# A Helical Minibinder for a Nucleotide Pyrophosphohydrolase

The target is a nucleotide pyrophosphohydrolase from Planctomycetota.

Target sequence: MVGWAGQGRFSPTRERSEAVTEQPSSNVSTPAPRPPKITLAEFQELIRTMYLPKDVARGVDGTFMWFMEEVGELAGALRHGTREQQAEEFADVLAWLTTMANVVGVDLSEAVSRKYGSGCPGCGRFSCICPDAGKP

Starting binder, 89 residues: NRQAYFQEFLDVAAEQSPDMAKIIAMYRGEAPPGVTLHTMLASFSPEEMEEFLEMMEFYADFFRAFREAYERNDEAAMQRVIDEARAQQ

The predicted pose of the binder on its target:
Amino acid sequence: MVGWAGQGRFSPTRERSEAVTEQPSSNVSTPAPRPPKITLAEFQELIRTMYLPKDVARGVDGTFMWFMEEVGELAGALRHGTREQQAEEFADVLAWLTTMANVVGVDLSEAVSRKYGSGCPGCGRFSCICPDAGKP
Amino acid sequence: NRQAYFQEFLDVAAEQSPDMAKIIAMYRGEAPPGVTLHTMLASFSPEEMEEFLEMMEFYADFFRAFREAYERNDEAAMQRVIDEARAQQ
Repeated sequence: MVGWAGQGRFSPTRERSEAVTEQPSSNVSTPAPRPPKITLAEFQELIRTMYLPKDVARGVDGTFMWFMEEVGELAGALRHGTREQQAEEFADVLAWLTTMANVVGVDLSEAVSRKYGSGCPGCGRFSCICPDAGKP
Repeated sequence: NRQAYFQEFLDVAAEQSPDMAKIIAMYRGEAPPGVTLHTMLASFSPEEMEEFLEMMEFYADFFRAFREAYERNDEAAMQRVIDEARAQQ
């Protein structure tokens, strides 16, 4: 049986920068105001601004590798993590998904709106009445 | 060059898990009609979902190791990750 040998994969002390360098940053100990809600379009532009040079250099294959790594981290958090750890991994997975969209030139807000904005893609209703074949 | 190592890494991963094979097929544009990540996950029992999450968590380290070697264009390291992945089953 293959064991999940390193509890470090799920530990709050896994190799985040905090574990390697315990430095108080200007913002670490100061409570921040809750940021306003962010739209999908705003998030996509934020990610584009942060990663534009890296997005171009990394390409689709490199971005896919990062995405698969991060989905694995989310899977670990879902199996063994706290709600806070899960929220962090969801944010990271969304960030990498958004990076992939930027690399291939897809506007996420437009894509989501086009596919889901008028209701369920199968039945057209905002409360889906499609049969449960292949759905939980 | 490193693309070829990447494709071999993906081939090895696909051989070891049917669910990973489906994901890689989707990435490659080779999935059968009607097979998407959504339809795959929607079909899972709770037990199948747990197995899928365990598999994805397990492979995170392999994707990280391969990505690091790929970014350095380190062919020997990429081959070592491939060999290690192949040895898992």

The structures and binding outcomes described here were computed, not measured, and experiments might show something different.

## E54→D

The first round concerned E54, in the binder's fourth helix. In the starting design, which served as the first baseline, this glutamate hydrogen-bonded to the target's W4 and packed against both W4 and R79. Its replacement, aspartate, carries the same negative charge on a side chain one carbon shorter.

Set against the baseline, the E54→D variant was predicted to be an inferior binder. The model settled on no reliable placement for D54, so its contacts cannot be compared directly. Since the charge was unchanged, the shorter reach is the likelier cause. The starting design stayed as the baseline.

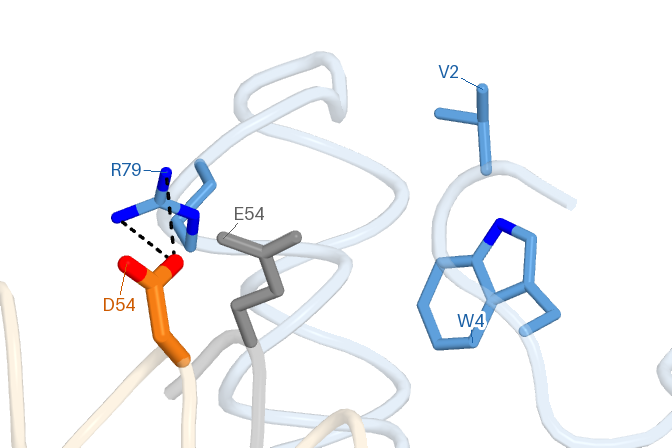
Close-up of E54→D in the binder, with the old side chain in gray, the new one in orange, and target residues V2, W4 and R79 in blue. Here and below, any dashes link polar atoms that lie close in one sampled model; only those that persist from model to model count as bonds in the text.

## M56→G, F63→L and R67→Q

Three replacements came together here, all in helix 4 of the binder. M56 had packed on the target's M68 and V71, and F63 on its M68 and E69. R67 had lain against M65 and W66 while forming a salt bridge with E69. Glycine removes the side chain at 56 altogether, leucine swaps an aromatic ring for a smaller aliphatic group at 63, and glutamine gives up the positive charge at 67.

M56→G, F63→L and R67→Q in the binder: together, predicted to weaken binding to the target. None of the three new residues was placed with confidence. Lost hydrophobic surface and a lost charge could each have contributed, but the round cannot divide the blame. The baseline did not change.

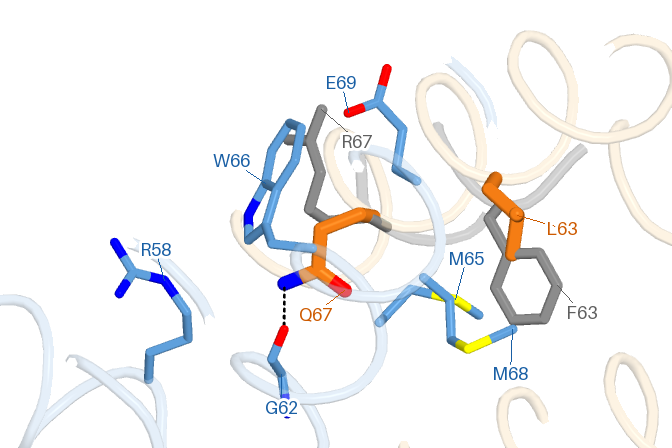
Close-up of R67→Q and F63→L in the binder, with target residues R58, G62, M65, W66, M68 and E69.

## N1→S, E54→M and F63→W

The next round also combined three replacements in the starting design. N1, in the loop at the start of the binder, had no steady contact with the target. E54 had its hydrogen bond to W4 and its packing on W4 and R79, and F63 packed on M68 and E69. Methionine at 54 is uncharged but similar in length to glutamate, while tryptophan at 63 is a larger aromatic than phenylalanine.

Applied to this binder, the trio yielded a predicted tighter binder of the target. S1 still made no steady contact, and M54 kept only its packing on R79. W63 now covered F64 and M65 as well as M68 and E69. The binder also shifted in its pose: Y27 gained packing on the target's V60, while M56 lost M68. The broader aromatic surface at 63 may have helped, though the three changes were not separated. All three were carried forward into a new baseline.

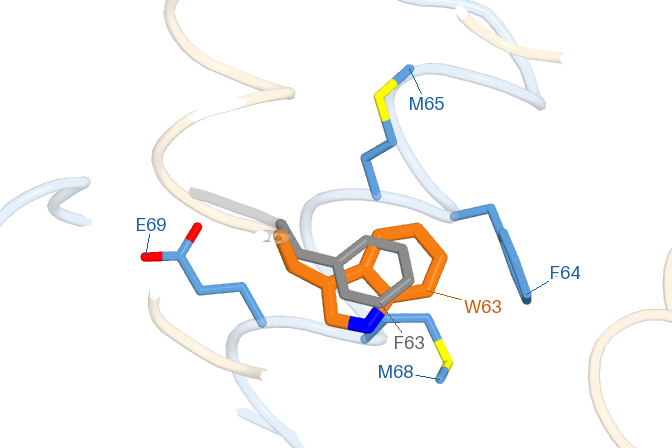
Close-up of F63→W in the binder, with target residues F64, M65, M68 and E69.

## M54→E

This round put glutamate back at position 54 while keeping S1 and W63. The methionine it replaced had packed on the target's R79.

For M54→E, the model expected binding to rise. E54 packed on R79 as the methionine had, without recovering the earlier contact with W4. Elsewhere, the binder's H38 gained packing on the target's P136. A negative charge beside the positively charged R79 is a plausible source of the gain, although no salt bridge was modelled between them. The design with E54 became the baseline.

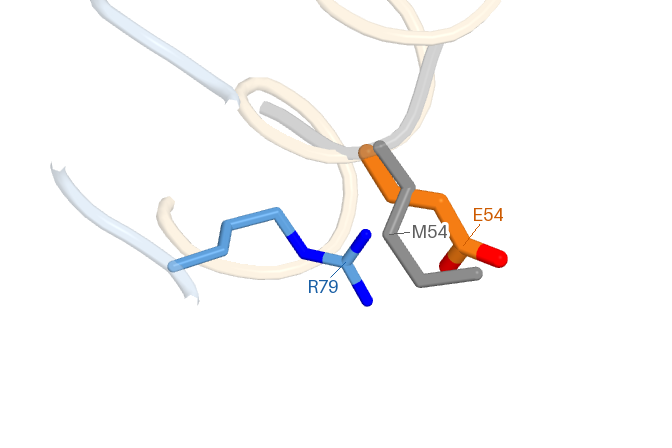
Close-up of M54→E in the binder, with target residue R79.

## H38→I, T39→K and W63→V

Two of these replacements fell in helix 3 and one in helix 4. H38 hydrogen-bonded to the backbone of the target's P136 and packed on the same residue, which T39 also touched. W63 spanned F64, M65, M68 and E69. Isoleucine cannot form the histidine's side-chain hydrogen bond, lysine adds length and positive charge, and valine is far smaller than tryptophan.

On the matter of this combination, binding was predicted to suffer badly. I38 had no steady contact with the target, whereas K39 still packed on P136. V63 kept M65, M68 and E69 but lost F64. The smaller hydrophobic surface at 63 is one likely factor, but the lost histidine contacts may also have mattered. The baseline kept H38, T39 and W63.

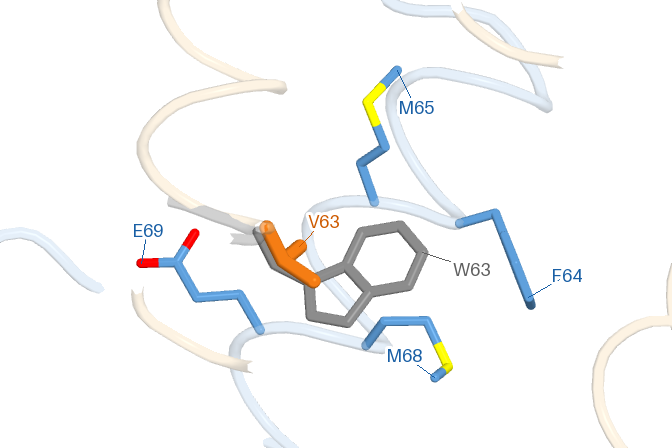
Close-up of W63→V in the binder, with target residues F64, M65, M68 and E69.

## A60→E

A60, in helix 4, packed on the target's G72. Glutamate is longer and negatively charged, and this part of the target already carries two acids, E69 and E73.

With the baseline as reference, the predicted affinity of the binder for the target increased following A60→E. E60 packed on E69, G72 and E73, even though its charge lay close to the like charge of E73. The binder's E57 lost its packing on H80. The longer side chain's wider contact may have outweighed the repulsion, but the contacts alone do not settle the point. E60 was carried forward.

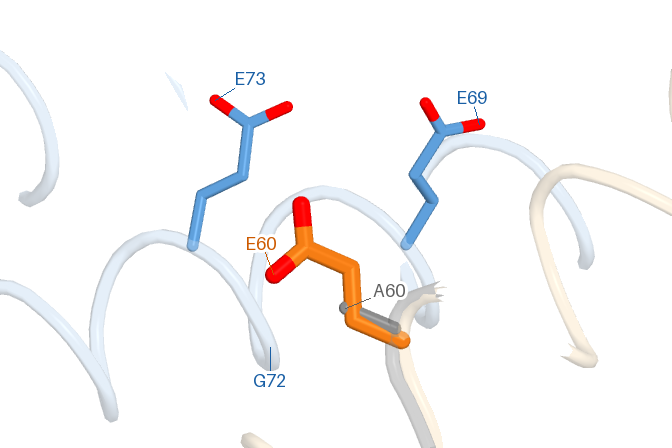
Close-up of A60→E in the binder, with target residues E69, G72 and E73.

## E54→M

Position 54 was then revisited in the new baseline. E54 packed on the target's R79, and methionine would again remove its charge while keeping a similar length.

The E54→M variant was set against the baseline, and its predicted binding was indistinguishable. M54 packed on R79 just as E54 did. In this context, packing along the arginine seemed to matter more than charge, so any benefit of glutamate here appears to depend on the rest of the design. The baseline kept E54.

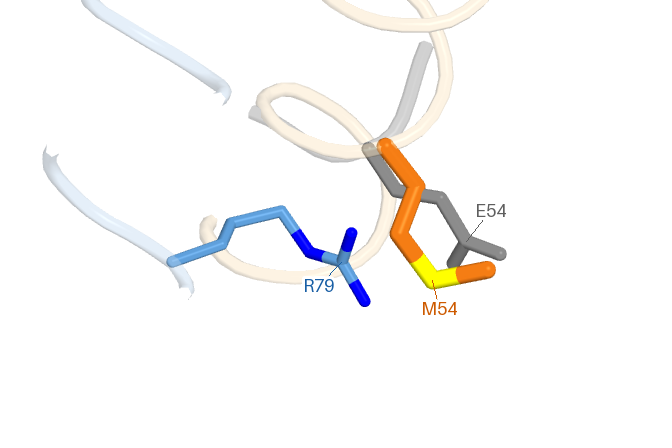
Close-up of E54→M in the binder, with target residue R79.

## M26→I, E54→M and E60→A

The same replacement at 54 now came with two others. M26, in helix 2, had no steady contact with the target. E54 packed on R79, and E60 packed on E69, G72 and E73. Alanine would shorten the side chain at 60 and remove its charge.

M26→I, E54→M and E60→A in the binder: together, predicted to weaken binding to the target greatly. I26 still made no steady contact, M54 stayed on R79, and A60 reached only G72. E57 regained packing on H80. Since E54→M alone had been neutral in this baseline, the loss more likely involved M26→I, E60→A or their combination. The baseline was left as it was.

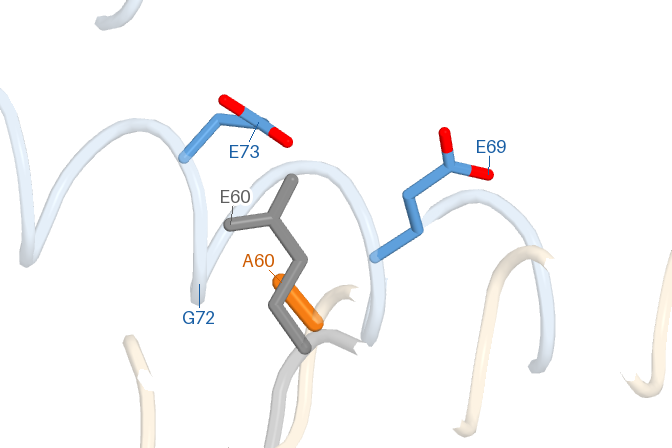
Close-up of E60→A in the binder, with target residues E69, G72 and E73.

## T39→S, E60→A and F66→Q

This round joined a replacement in helix 3 to two in helix 4. T39 had no steady contact in the current baseline, E60 lay along E69, G72 and E73, and F66 packed on the target's M65. Serine is slightly smaller than threonine, and glutamine replaces an aromatic ring with a polar side chain.

Applied together, these replacements yielded a much looser predicted binder of the target. S39 had no steady contact, A60 touched only G72, and Q66 still packed on M65. The pose shifted, and H38 now packed on the target's K135 and hydrogen-bonded to its backbone. A polar group is a poorer partner for methionine than an aromatic ring, which may explain part of the loss. The baseline retained T39, E60 and F66.

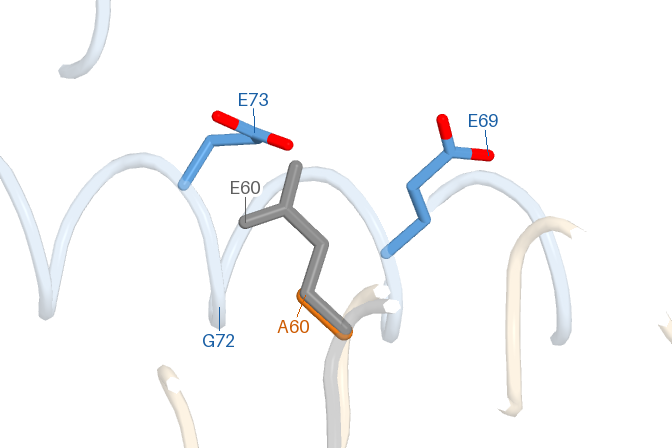
Close-up of E60→A, with the old binder laid onto the new pose and target residues E69, G72 and E73.

## F6→L

F6, in the binder's first helix, packed on the target's D61 and M65. Leucine is also hydrophobic, but it lacks the aromatic ring.

For F6→L, the model expected binding to fall sharply. L6 still touched D61 and M65, but Y27 lost its packing on V60, and E60 lost E69. The smaller, non-aromatic side chain probably filled this part of the interface less well. F6 remained in the baseline.

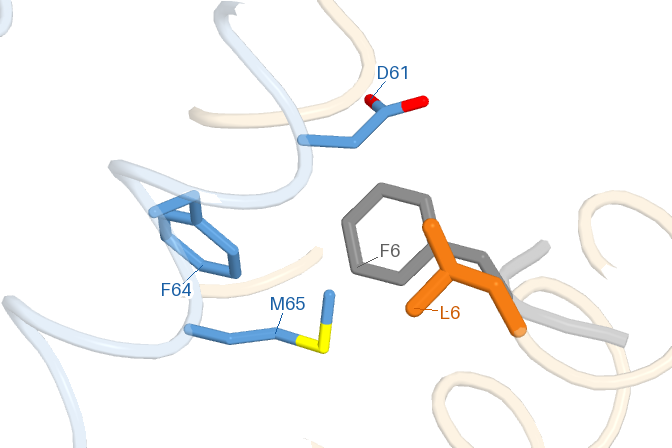
Close-up of F6→L in the binder, with target residues D61, F64 and M65.

## R64→Y

R64, in helix 4, packed on the target's E69 and formed salt bridges with both E69 and E73. Tyrosine is large and aromatic but has no positive charge.

On the matter of R64→Y, binding was predicted to suffer severely. Y64 still packed on E69, but both salt bridges were gone, and E60 no longer packed on E69. Losing the positive charge opposite two acids is the likeliest reason. The baseline kept its arginine.

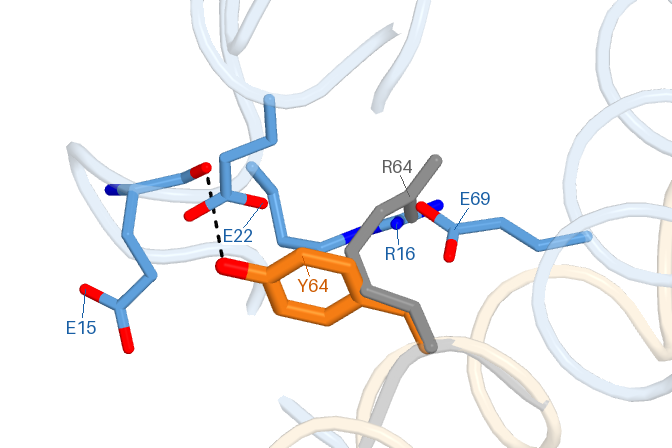
Close-up of R64→Y, with the old binder laid onto the new pose and target residues E15, R16, E22 and E69.

## E57→T

E57, also in helix 4, packed on the target's A75 and G76, formed a salt bridge with R79 and hydrogen-bonded to H80. Threonine is shorter and uncharged, though it can still hydrogen-bond.

Following E57→T, the binder's predicted affinity for the target decreased greatly relative to the baseline. T57 packed on G76 and hydrogen-bonded to its backbone, but the contacts with A75, R79 and H80 disappeared. E60 also lost its packing on E69. The new hydrogen bond probably could not make up for the missing charge and reach. E57 was retained.

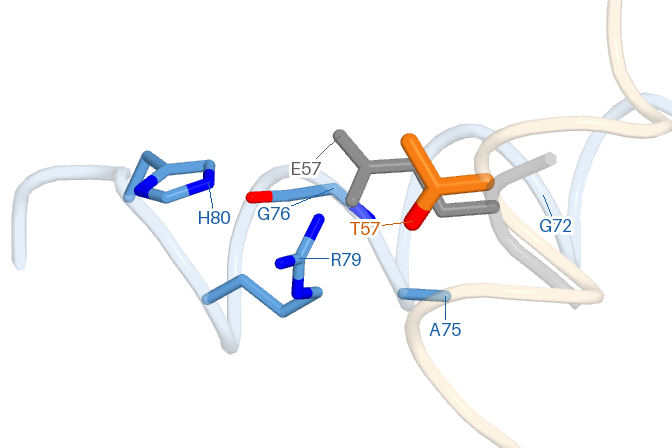
Close-up of E57→T in the binder, with target residues G72, A75, G76, R79 and H80.

## E60→Y

E60 packed on the target's E69, G72 and E73, close to the like charge of E73. Tyrosine would remove that charge and add a bulky aromatic ring.

The E60→Y variant was set against the baseline, and its predicted binding was far inferior. Y60 packed on E69 and E73 and even hydrogen-bonded to E73. However, the pose shifted, and the neighboring R64 lost its salt bridges with both acids. The tyrosine's bulk may have forced that exchange, making a local gain costly overall. E60 stayed in the baseline.

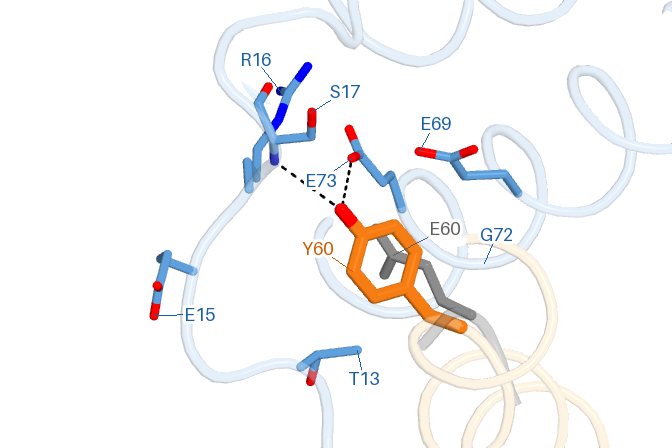
Close-up of E60→Y, with the old binder laid onto the new pose and target residues T13, E15, R16, S17, E69, G72 and E73.

## R64→Q

Position 64 was tested again, this time with glutamine. The arginine's packing on E69 and its salt bridges with E69 and E73 were still in place. Glutamine is polar and fairly long, but neutral.

R64→Q in the binder: predicted to weaken binding to the target. Q64 kept its packing on E69 but formed neither salt bridge. As with tyrosine, the missing positive charge is the probable cause, although the predicted loss was smaller. R64 remained.

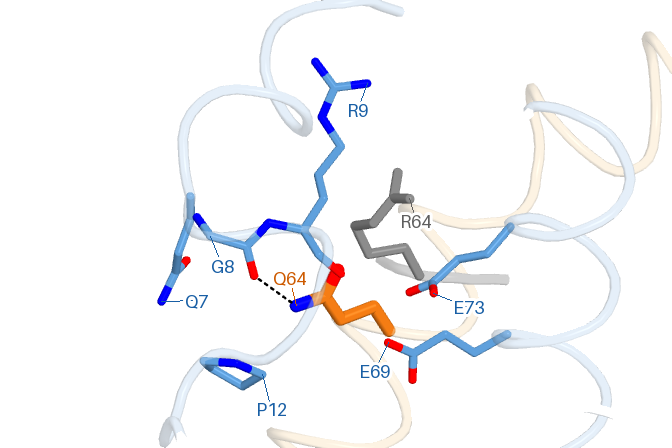
Close-up of R64→Q in the binder, with target residues Q7, G8, R9, P12, E69 and E73.

## T39→S

T39, in helix 3, had no steady contact with the target in the baseline. This round replaced it with serine on its own.

Applied to this binder, T39→S yielded a predicted equivalent of the baseline. S39 made only a marginal contact with the target's P136. A small change between two hydroxyl-bearing residues at the edge of the interface would be expected to matter little. The baseline kept T39.

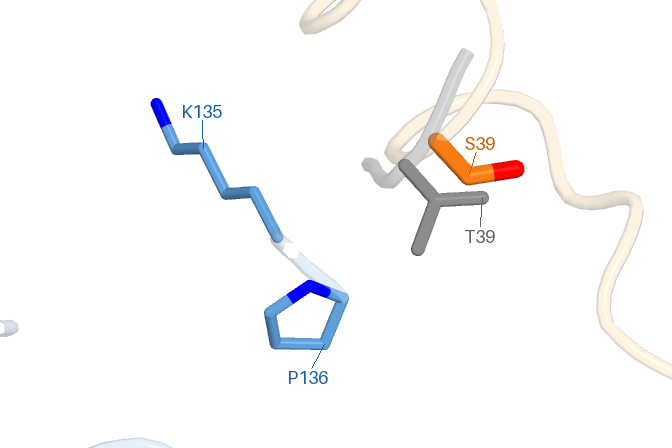
Close-up of T39→S in the binder, with target residues K135 and P136.

## R67→K

R67 packed on the target's M65 and W66 and formed a salt bridge with E69. Lysine preserves the positive charge but presents it on a different end group.

For R67→K, the model expected binding to fall. K67 kept the packing on M65 and W66 and the salt bridge with E69, while E60 lost its packing on E69. Charge alone evidently did not reproduce the arginine's predicted contribution, and the listed contacts give no fuller explanation. R67 stayed.

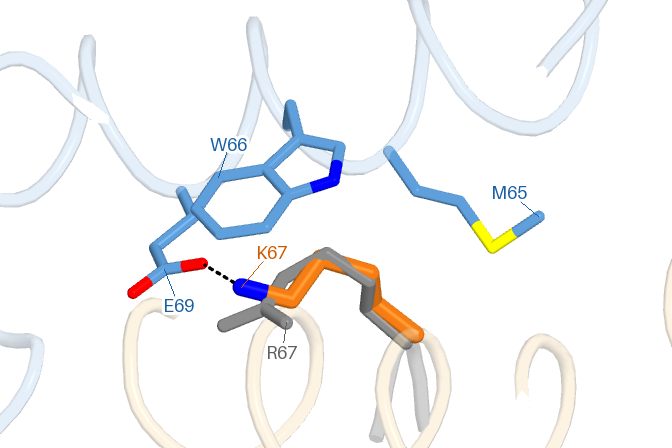
Close-up of R67→K in the binder, with target residues M65, W66 and E69.

## The resulting design

The best design overall was the baseline reached with A60→E. It differed from the starting binder by N1→S, A60→E and F63→W, with the original glutamate at 54, and was predicted to bind far better than the start.

Final binder: SRQAYFQEFLDVAAEQSPDMAKIIAMYRGEAPPGVTLHTMLASFSPEEMEEFLEMMEFYEDFWRAFREAYERNDEAAMQRVIDEARAQQ

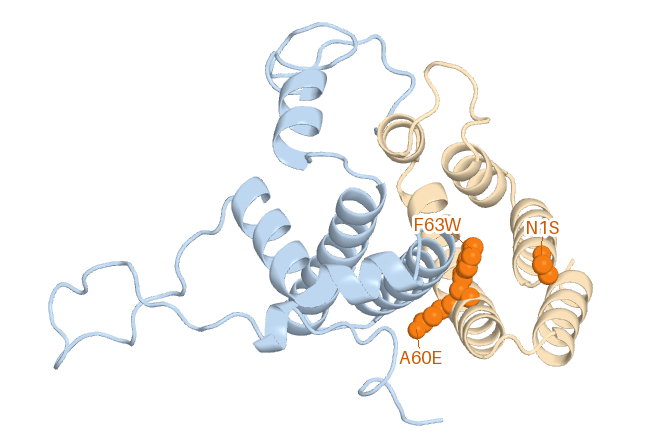
The whole final complex, with the target in pale blue, the binder in pale orange, and the side chains that differ from the start as orange spheres.

## What this target wants from a binder

The predictions favor a binder whose helix 4 carries most of the interface, supported by helices 1 and 2. Against the target's hydrophobic patch around F64, M65 and M68, they favor aromatic side chains. Phenylalanine at 6 has the clearest support, since leucine alone brought a large predicted loss. Tryptophan at 63 and phenylalanine at 66 fit the same pattern, but their replacements were tested only in combinations.

Beside this patch, the target's E69 and E73 call for positive charge. Arginine was favored at 64 over both neutral replacements, and at 67 even over lysine. Glutamate at 60 was favored over alanine and tyrosine despite the nearby acids, so bulk there deserves caution.

At the other end, the target's R79 and H80 suit glutamate at 57. Position 54 accepted glutamate or methionine in the final context, while shorter aspartate fared worse in the starting one. Position 39 tolerated serine. What the predictions advise against is shrinking the aromatic contacts, neutralizing the arginines that face the acids, or judging a replacement by its own new contacts when it may disturb its neighbors.